# Recognition of LsrG by a nanobody

The target is the autoinducer 2-degrading protein LsrG from Alphaproteobacteria.

Target sequence: MYAVCVTFHIRPDAFDKFLRRMHQQADDSLSKEEGCHRFDVCHDGGLSSAIFLYELYEDRRAFELHSESEHFLAFDAEVSGWTLKKEVSTFENVRPGGP

Starting nanobody, numbered sequentially rather than by an antibody scheme: QVQLVESGGGLVQAGGSLRLSCAASGRTDGIQSMGWYRQAPGKQRELVAAITSGGGTNYGDFVKGRFTISRGNAKNTVYLQMNSLSVEDTAVYYCAASNWEFKNNIGLFGMLVQYWGQGTQVTVSS

Predicted structure:
Amino acid sequence: MYAVCVTFHIRPDAFDKFLRRMHQQADDSLSKEEGCHRFDVCHDGGLSSAIFLYELYEDRRAFELHSESEHFLAFDAEVSGWTLKKEVSTFENVRPGGP
Amino acid sequence: QVQLVESGGGLVQAGGSLRLSCAASGRTDGIQSMGWYRQAPGKQRELVAAITSGGGTNYGDFVKGRFTISRGNAKNTVYLQMNSLSVEDTAVYYCAASNWEFKNNIGLFGMLVQYWGQGTQVTVSS
Repeated sequence: MYAVCVTFHIRPDAFDKFLRRMHQQADDSLSKEEGCHRFDVCHDGGLSSAIFLYELYEDRRAFELHSESEHFLAFDAEVSGWTLKKEVSTFENVRPGGP
Repeated sequence: QVQLVESGGGLVQAGGSLRLSCAASGRTDGIQSMGWYRQAPGKQRELVAAITSGGGTNYGDFVKGRFTISRGNAKNTVYLQMNSLSVEDTAVYYCAASNWEFKNNIGLFGMLVQYWGQGTQVTVSS
């Protein structure tokens, strides 16, 4: 398992549309990528104008394929004008929780 | 709308040194990380070095302390000081830039590169 944690800092006037587009990207990754096992979208209702993602992939190669995918590249291009900052952390040592 | 221009490549004798430079122009305010990749004939492109806006660095295993990446004061320039060069270092060296800030593992830089330079040739003669 390979975990990818992302934080987007978003223009406050674009938070709601970013969030809607982010939900679509999460659904696309889960439906179109065999190696994407989890894609959680976390936020505080826009108070900080930030979105946190917890993504779980089969391995590092599965994340590589995600980063090259047409749906991810389209998402990244569309939200670029709404994004103030984007940060990523990755972890190769993961004990998945839950059922 | 970011252009990356490499300079400082050329021919050097084994044991010698070169300093590569990369200048970013255009809409550079989103760039968080910069680095260098290389590609030798018949080989895949591989990480040489990467640096974050906070100064965190990562190097390819083959570097073995011989190369140093640094950032210019304006954040739009990155340098690669290459010492103790050998013929195995002969490759095209590409500048790369990303709008992603890598908090704990800049070794993933290449997966999230958004801009590539045209490359500069480094040739190490025996």

All structures and binding effects described here are computed, not measured.

## 1. Leu112→Asn

Changing Leu112→Asn in the nanobody's CDR3 loop is predicted to be damaging, and the starting design remains the current lead. The leucine only grazes target Ser67, Phe72 and Val88, yet with asparagine the nanobody cannot be placed reliably on the target. A polar amide probably suits these largely nonpolar surroundings poorly.

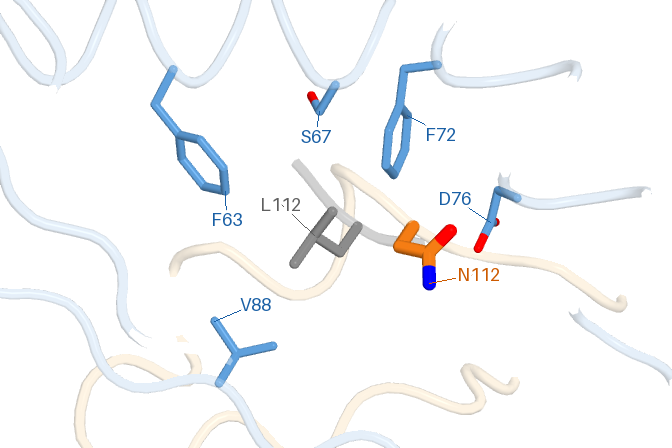
Leu112→Asn near target Phe63, Ser67, Phe72 and Val88, with the old side chain gray, the new one orange and target residues blue. Dashes in these pictures mark polar contacts in a single prediction; the text follows the consensus of the predictions, so the two can differ.

## 2. Ile106→Gly

The CDR3 change Ile106→Gly is predicted to be tolerated, but offers no advantage and is not adopted here. Neither residue holds a lasting contact with the target, which may be why the side chain is dispensable. Nearby, binder Leu108 gains contact with target Val88, to no evident benefit.

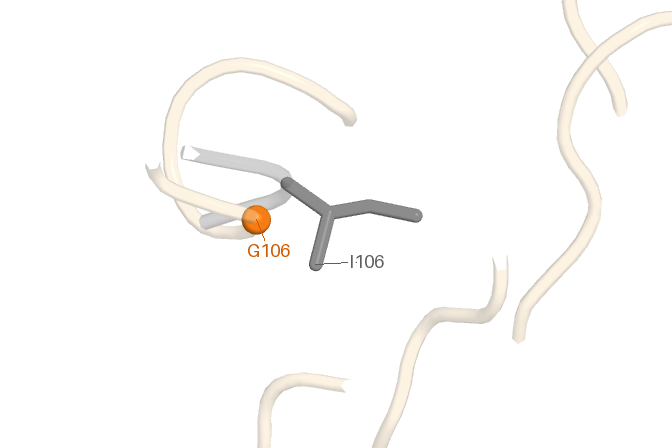
Ile106→Gly, with no target residue close enough to be drawn.

## 3. Asn99→Asp

With Asn99→Asp in CDR3, computed binding goes up, and this variant becomes the current lead. The asparagine merely brushes target Lys86, whereas aspartate rests against it and forms a salt bridge. Binder Glu101 also settles against target Lys85. The likely benefit is a negative charge placed beside a lysine with almost no alteration in side-chain size.

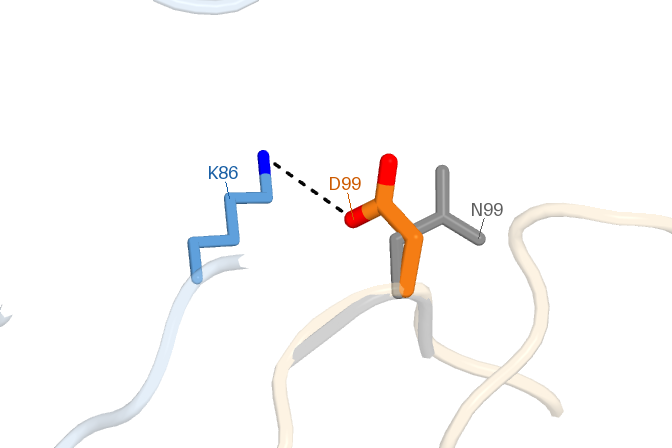
Asn99→Asp beside target Lys86.

## 4. Glu101→Arg

Glu101→Arg in CDR3 is expected to reduce affinity sharply and is discarded. The glutamate lies against target Lys85 and Glu87, while its backbone hydrogen-bonds to those of Lys86 and Val88 in a target strand. The arginine variant has no dependable bound arrangement. Although arginine offers the same backbone groups, its long, positive side chain may be repelled by the target lysines and upset the pairing.

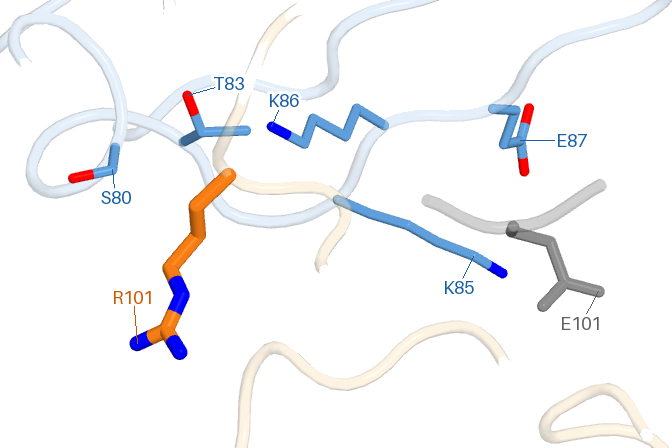
Glu101→Arg, laid onto the earlier design's pose, near target Lys85, Lys86 and Glu87.

## 5. Trp100→Ile

The CDR3 variant Trp100→Ile comes out behind in the prediction, so tryptophan stays. It spans target Val6, Phe8, Lys86, Glu87 and Val88, of which isoleucine reaches only Lys86 and Val88. Binder Phe102 also loses its contact with target Val88. The smaller, branched side chain is still hydrophobic but apparently cannot cover this strand surface as a broad ring does.

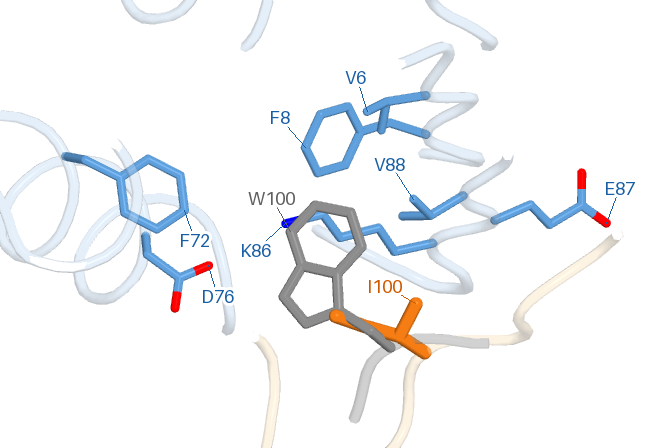
Trp100→Ile among target Val6, Phe8, Lys86, Glu87 and Val88.

## 6. Gly54→Ser, Ile106→Gly and Met111→Ser

Together, Gly54→Ser in CDR2 and Ile106→Gly and Met111→Ser in CDR3 are predicted to be advantageous, and all three enter the current lead. Binder positions 54 and 106 have no persistent target contact before or after. Binder Met111 leans on target Arg60, Phe63 and Glu64; serine keeps the Glu64 contact and adds a backbone hydrogen bond to target Ser67. A small polar residue may fit this helix better, though this variant alone cannot assign the credit.

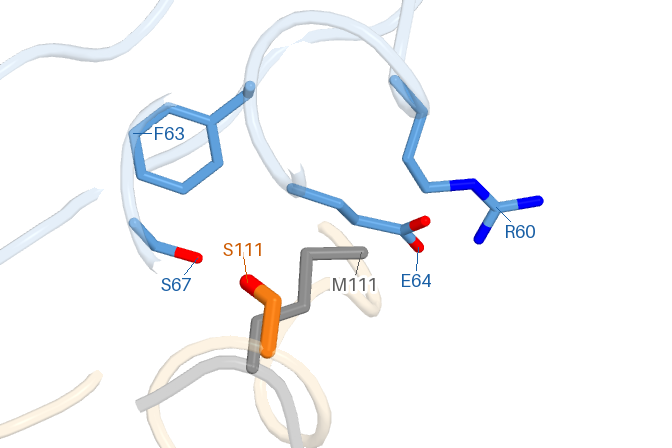
Met111→Ser beside target Arg60, Phe63, Glu64 and Ser67.

## 7. Asp99→Gly, Trp100→Tyr and Gly107→His

When CDR3 takes Asp99→Gly, Trp100→Tyr and Gly107→His, computed binding goes down steeply, and none is kept. Glycine at 99 forfeits the salt bridge to target Lys86. Tyrosine retains target Lys86 and Val88 but loses Val6, Phe8 and Glu87. Histidine at 107 finds no stable partner, where glycine had skimmed target Arg60. Weakening adjacent anchors could explain the drop, but the individual effects are not separated.

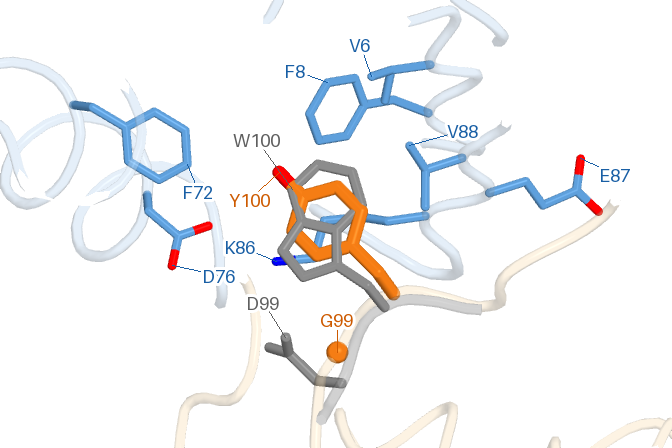
Trp100→Tyr and Asp99→Gly near target Val6, Phe8, Asp76, Lys86 and Val88.

## 8. Phe109→Pro

Phe109→Pro in CDR3 is expected to enhance affinity and joins the current lead. The phenylalanine has no consistent target contact, while proline sits against Phe63 on a target helix. The gain comes even though binder Phe102 loses its hold on target Val88. Proline rings pair well with aromatic faces, and the restricted backbone may also steady the loop.

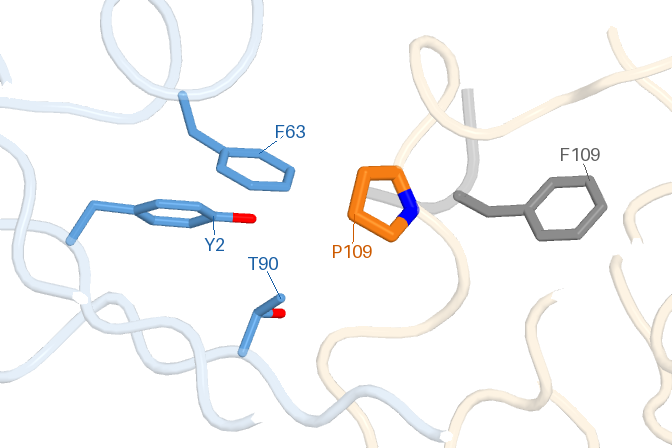
Phe109→Pro with target Tyr2, Phe63 and Thr90.

## 9. Trp100→Tyr

Made alone, Trp100→Tyr comes out level in the prediction, and the current lead keeps tryptophan. Tyrosine gives up target Phe8 and Glu87 but holds Val6, Lys86 and Val88. Unlike isoleucine, this flat ring still reaches Val6, which may be enough. Tyrosine alone is therefore unlikely to explain variant 7, although that variant also lacks binder Pro109.

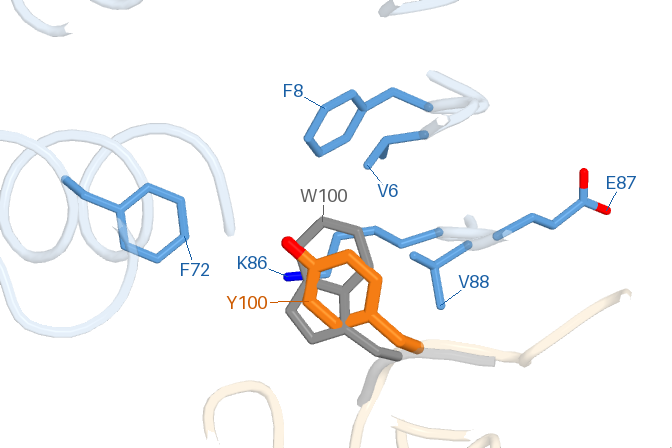
Trp100→Tyr among target Val6, Phe8, Lys86, Glu87 and Val88.

## 10. Asn104→Asp, Ser111→Lys and Leu112→Tyr

The CDR3 combination of Asn104→Asp, Ser111→Lys and Leu112→Tyr is predicted to be severely damaging and is dropped. In the current lead, Asn104 touches target Ser89 and hydrogen-bonds to the backbone of target Thr90. Binder Ser111 meets target Glu64 and hydrogen-bonds to Ser67, and binder Leu112 nestles among target Phe63, Phe72 and Val88. The variant yields no trustworthy complex. Aspartate lacks the amide's hydrogen-bond donor, and lysine and tyrosine add bulk, so any of the three could be responsible.

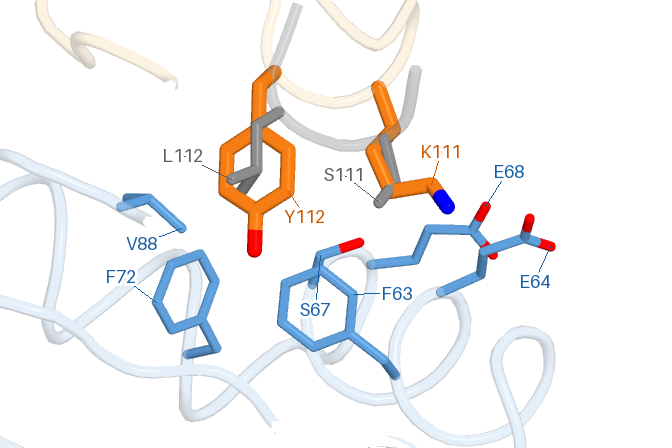
Leu112→Tyr and Ser111→Lys near target Phe63, Glu64, Ser67, Phe72 and Val88.

## 11. Leu112→Ala

Leu112→Ala comes out far behind in the prediction, and leucine is retained. With the side chain that touched target Phe63, Phe72 and Val88 cut to a methyl group, the nanobody's position becomes uncertain. Taken with the asparagine variant, this suggests that the patch needs a hydrophobic side chain large enough to fill it.

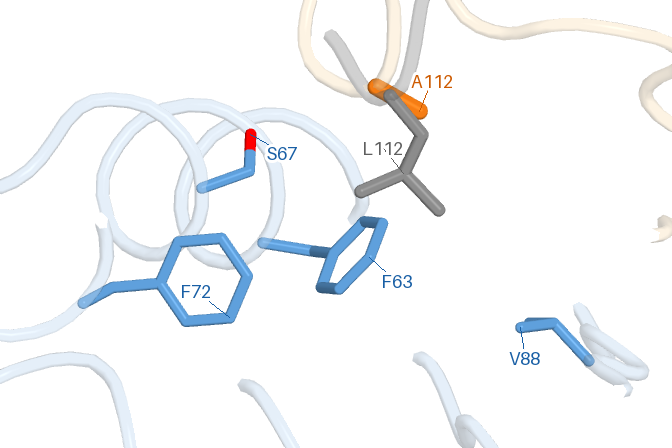
Leu112→Ala beside target Phe63, Ser67, Phe72 and Val88.

## 12. Asp99→Asn

The reversal Asp99→Asn leaves computed binding essentially unchanged, and aspartate stays in the current lead. The salt bridge to target Lys86 disappears, leaving only a glancing contact. Given variant 3, a penalty might be anticipated, and the contacts do not explain its absence. Perhaps the bridge matters less once other parts of the loop have changed.

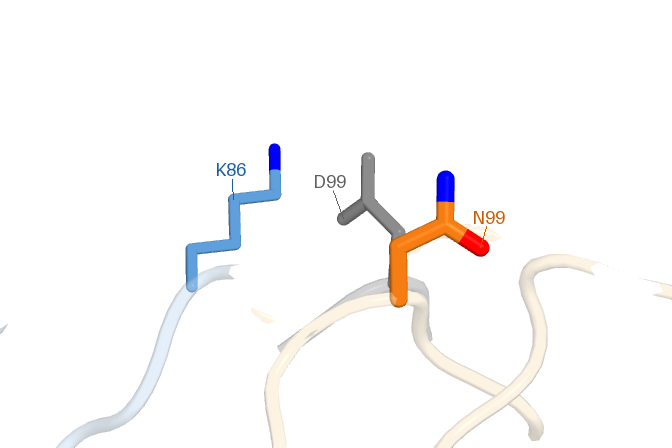
Asp99→Asn beside target Lys86.

## 13. Asp99→Asn and Ser111→Met

Pairing Asp99→Asn with Ser111→Met is expected to reduce affinity, so the current lead stands. The bridge to target Lys86 is again lost. Methionine spreads over target Arg60, Phe63, Glu64 and Ser67, but the hydrogen bond to Ser67 goes, and binder Pro109 parts from target Phe63. Because Asp99→Asn alone is tolerated, the comparison points to methionine, at least alongside Asn99. Its wider contact apparently does not repay what it displaces.

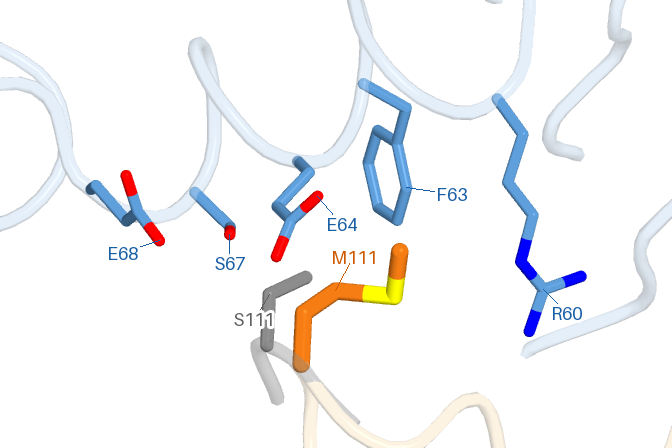
Ser111→Met near target Arg60, Phe63, Glu64 and Ser67.

## 14. Gly56→Arg and Gln114→Lys

With Gly56→Arg in CDR2 and Gln114→Lys in CDR3, computed binding goes up, and both changes are carried forward. Neither position engages the target steadily in either design, although Gln114 hydrogen-bonds to target Asp76 in the starting complex. A salt bridge does appear elsewhere, between binder Lys103 and target Glu87. The benefit may be indirect or reflect the added positive charge, and it cannot be assigned to either change.

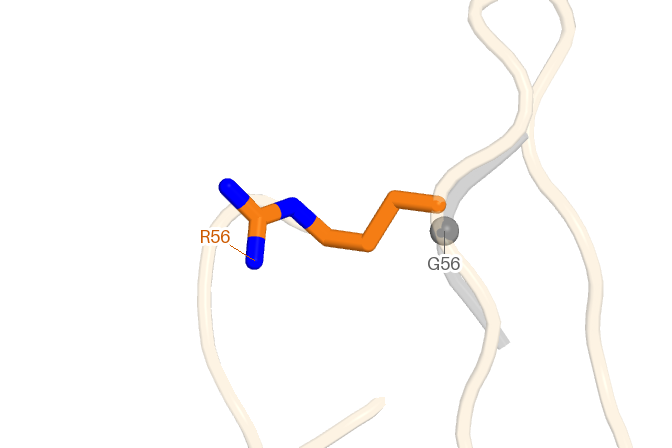
Gly56→Arg, with no target residue near enough to be shown.

## 15. Glu101→Asp, Phe102→Val and Gly106→Asn

The variant bearing Glu101→Asp, Phe102→Val and Gly106→Asn in CDR3 falls far behind in the prediction and is set aside. The local contacts give little explanation. Aspartate preserves the backbone pairing and a salt bridge to target Lys85, valine grazes target Val88 as phenylalanine did, and asparagine gains hydrogen bonds to target Thr90. Elsewhere, however, binder Lys103 loses its bridge to target Glu87, and binder Pro109 leaves target Phe63. The loop may have shifted, though no single change can be blamed.

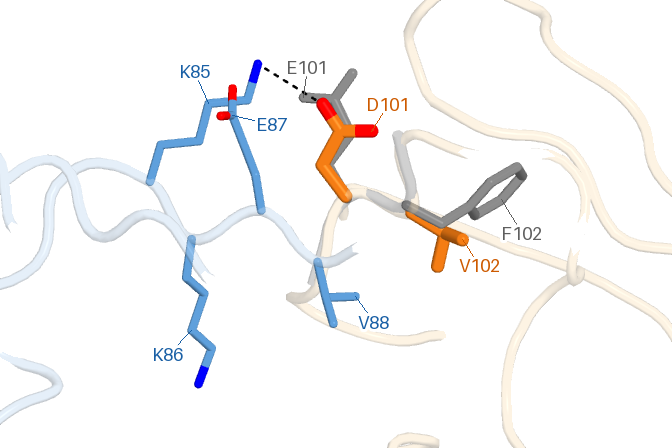
Glu101→Asp and Phe102→Val along target Lys85, Lys86, Glu87 and Val88.

## 16. Pro109→Phe

Reverting Pro109→Phe is predicted to be strongly damaging, and proline remains. Phenylalanine here reaches target Arg60 as well as Phe63, but binder Ser111 loses target Glu64 and binder Leu112 loses target Val88. Together with variant 8, this suggests that proline's value lies largely in shaping the loop so that its neighbors sit well.

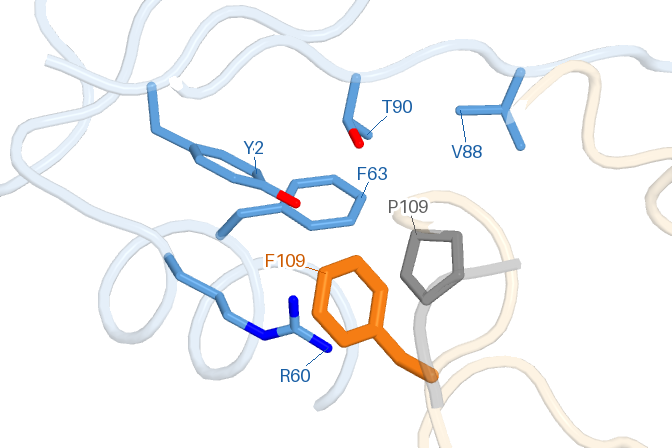
Pro109→Phe with target Tyr2, Arg60, Phe63, Val88 and Thr90.

## 17. Gly106→Leu

After Gly106→Leu, computed binding goes down, and the change is not kept. Glycine scarcely meets target Thr90, whereas leucine lies across Thr90, Phe91 and Glu92. These added contacts do not account for the loss. Size alone is a doubtful cause, since isoleucine and glycine are level in variant 2, though the loop may have become less accommodating since then.

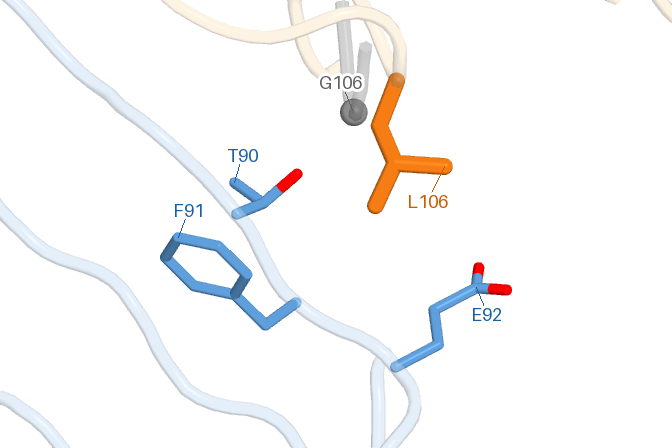
Gly106→Leu beside target Thr90, Phe91 and Glu92.

## The resulting design and what LsrG asks of a binder

The best design overall is variant 14, which comes out far ahead of the start in the prediction and has a confidently modelled interface. It carries Gly54→Ser, Gly56→Arg, Asn99→Asp, Ile106→Gly, Phe109→Pro, Met111→Ser and Gln114→Lys.

Final sequence: QVQLVESGGGLVQAGGSLRLSCAASGRTDGIQSMGWYRQAPGKQRELVAAITSSGRTNYGDFVKGRFTISRGNAKNTVYLQMNSLSVEDTAVYYCAASDWEFKNNGGLPGSLVKYWGQGTQVTVSS

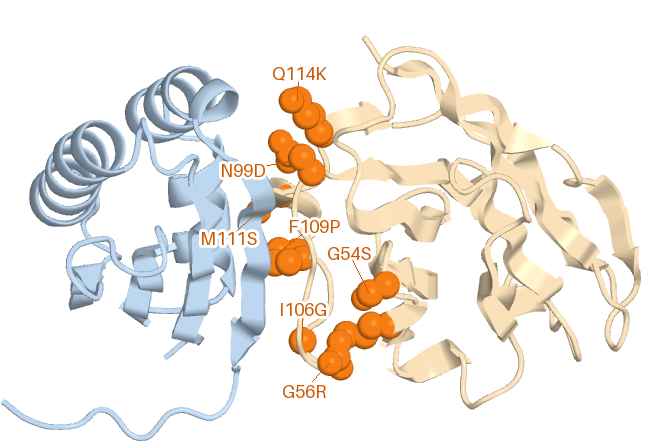
The whole final complex, with the target pale blue, the binder pale orange and side chains that differ from the start as orange spheres.

The predictions favor a CDR3 that engages both the strands and a helical face of LsrG. On the strand side, they favor an aromatic residue at binder position 100, tryptophan or tyrosine, over target Val6 and Val88. Binder Glu101 and Lys103 pair with the target backbone and form salt bridges to target Lys85 and Glu87 respectively, while binder Asn104 hydrogen-bonds to target Thr90. Aspartate at binder position 99 complements target Lys86, though its benefit depends on context.

On the helical side, the favored binder residues are proline at 109 against target Phe63, a small serine at 111 bonded to target Ser67, and leucine at 112 against target Phe63 and Val88.

The predictions disfavor isoleucine at binder position 100, arginine at 101, leucine at 106, phenylalanine at 109, methionine at 111, and a small or polar residue at 112. At 106, 109 and 111, larger side chains can touch more of the target and still lower computed binding, so added contact is best judged by how the whole loop fares.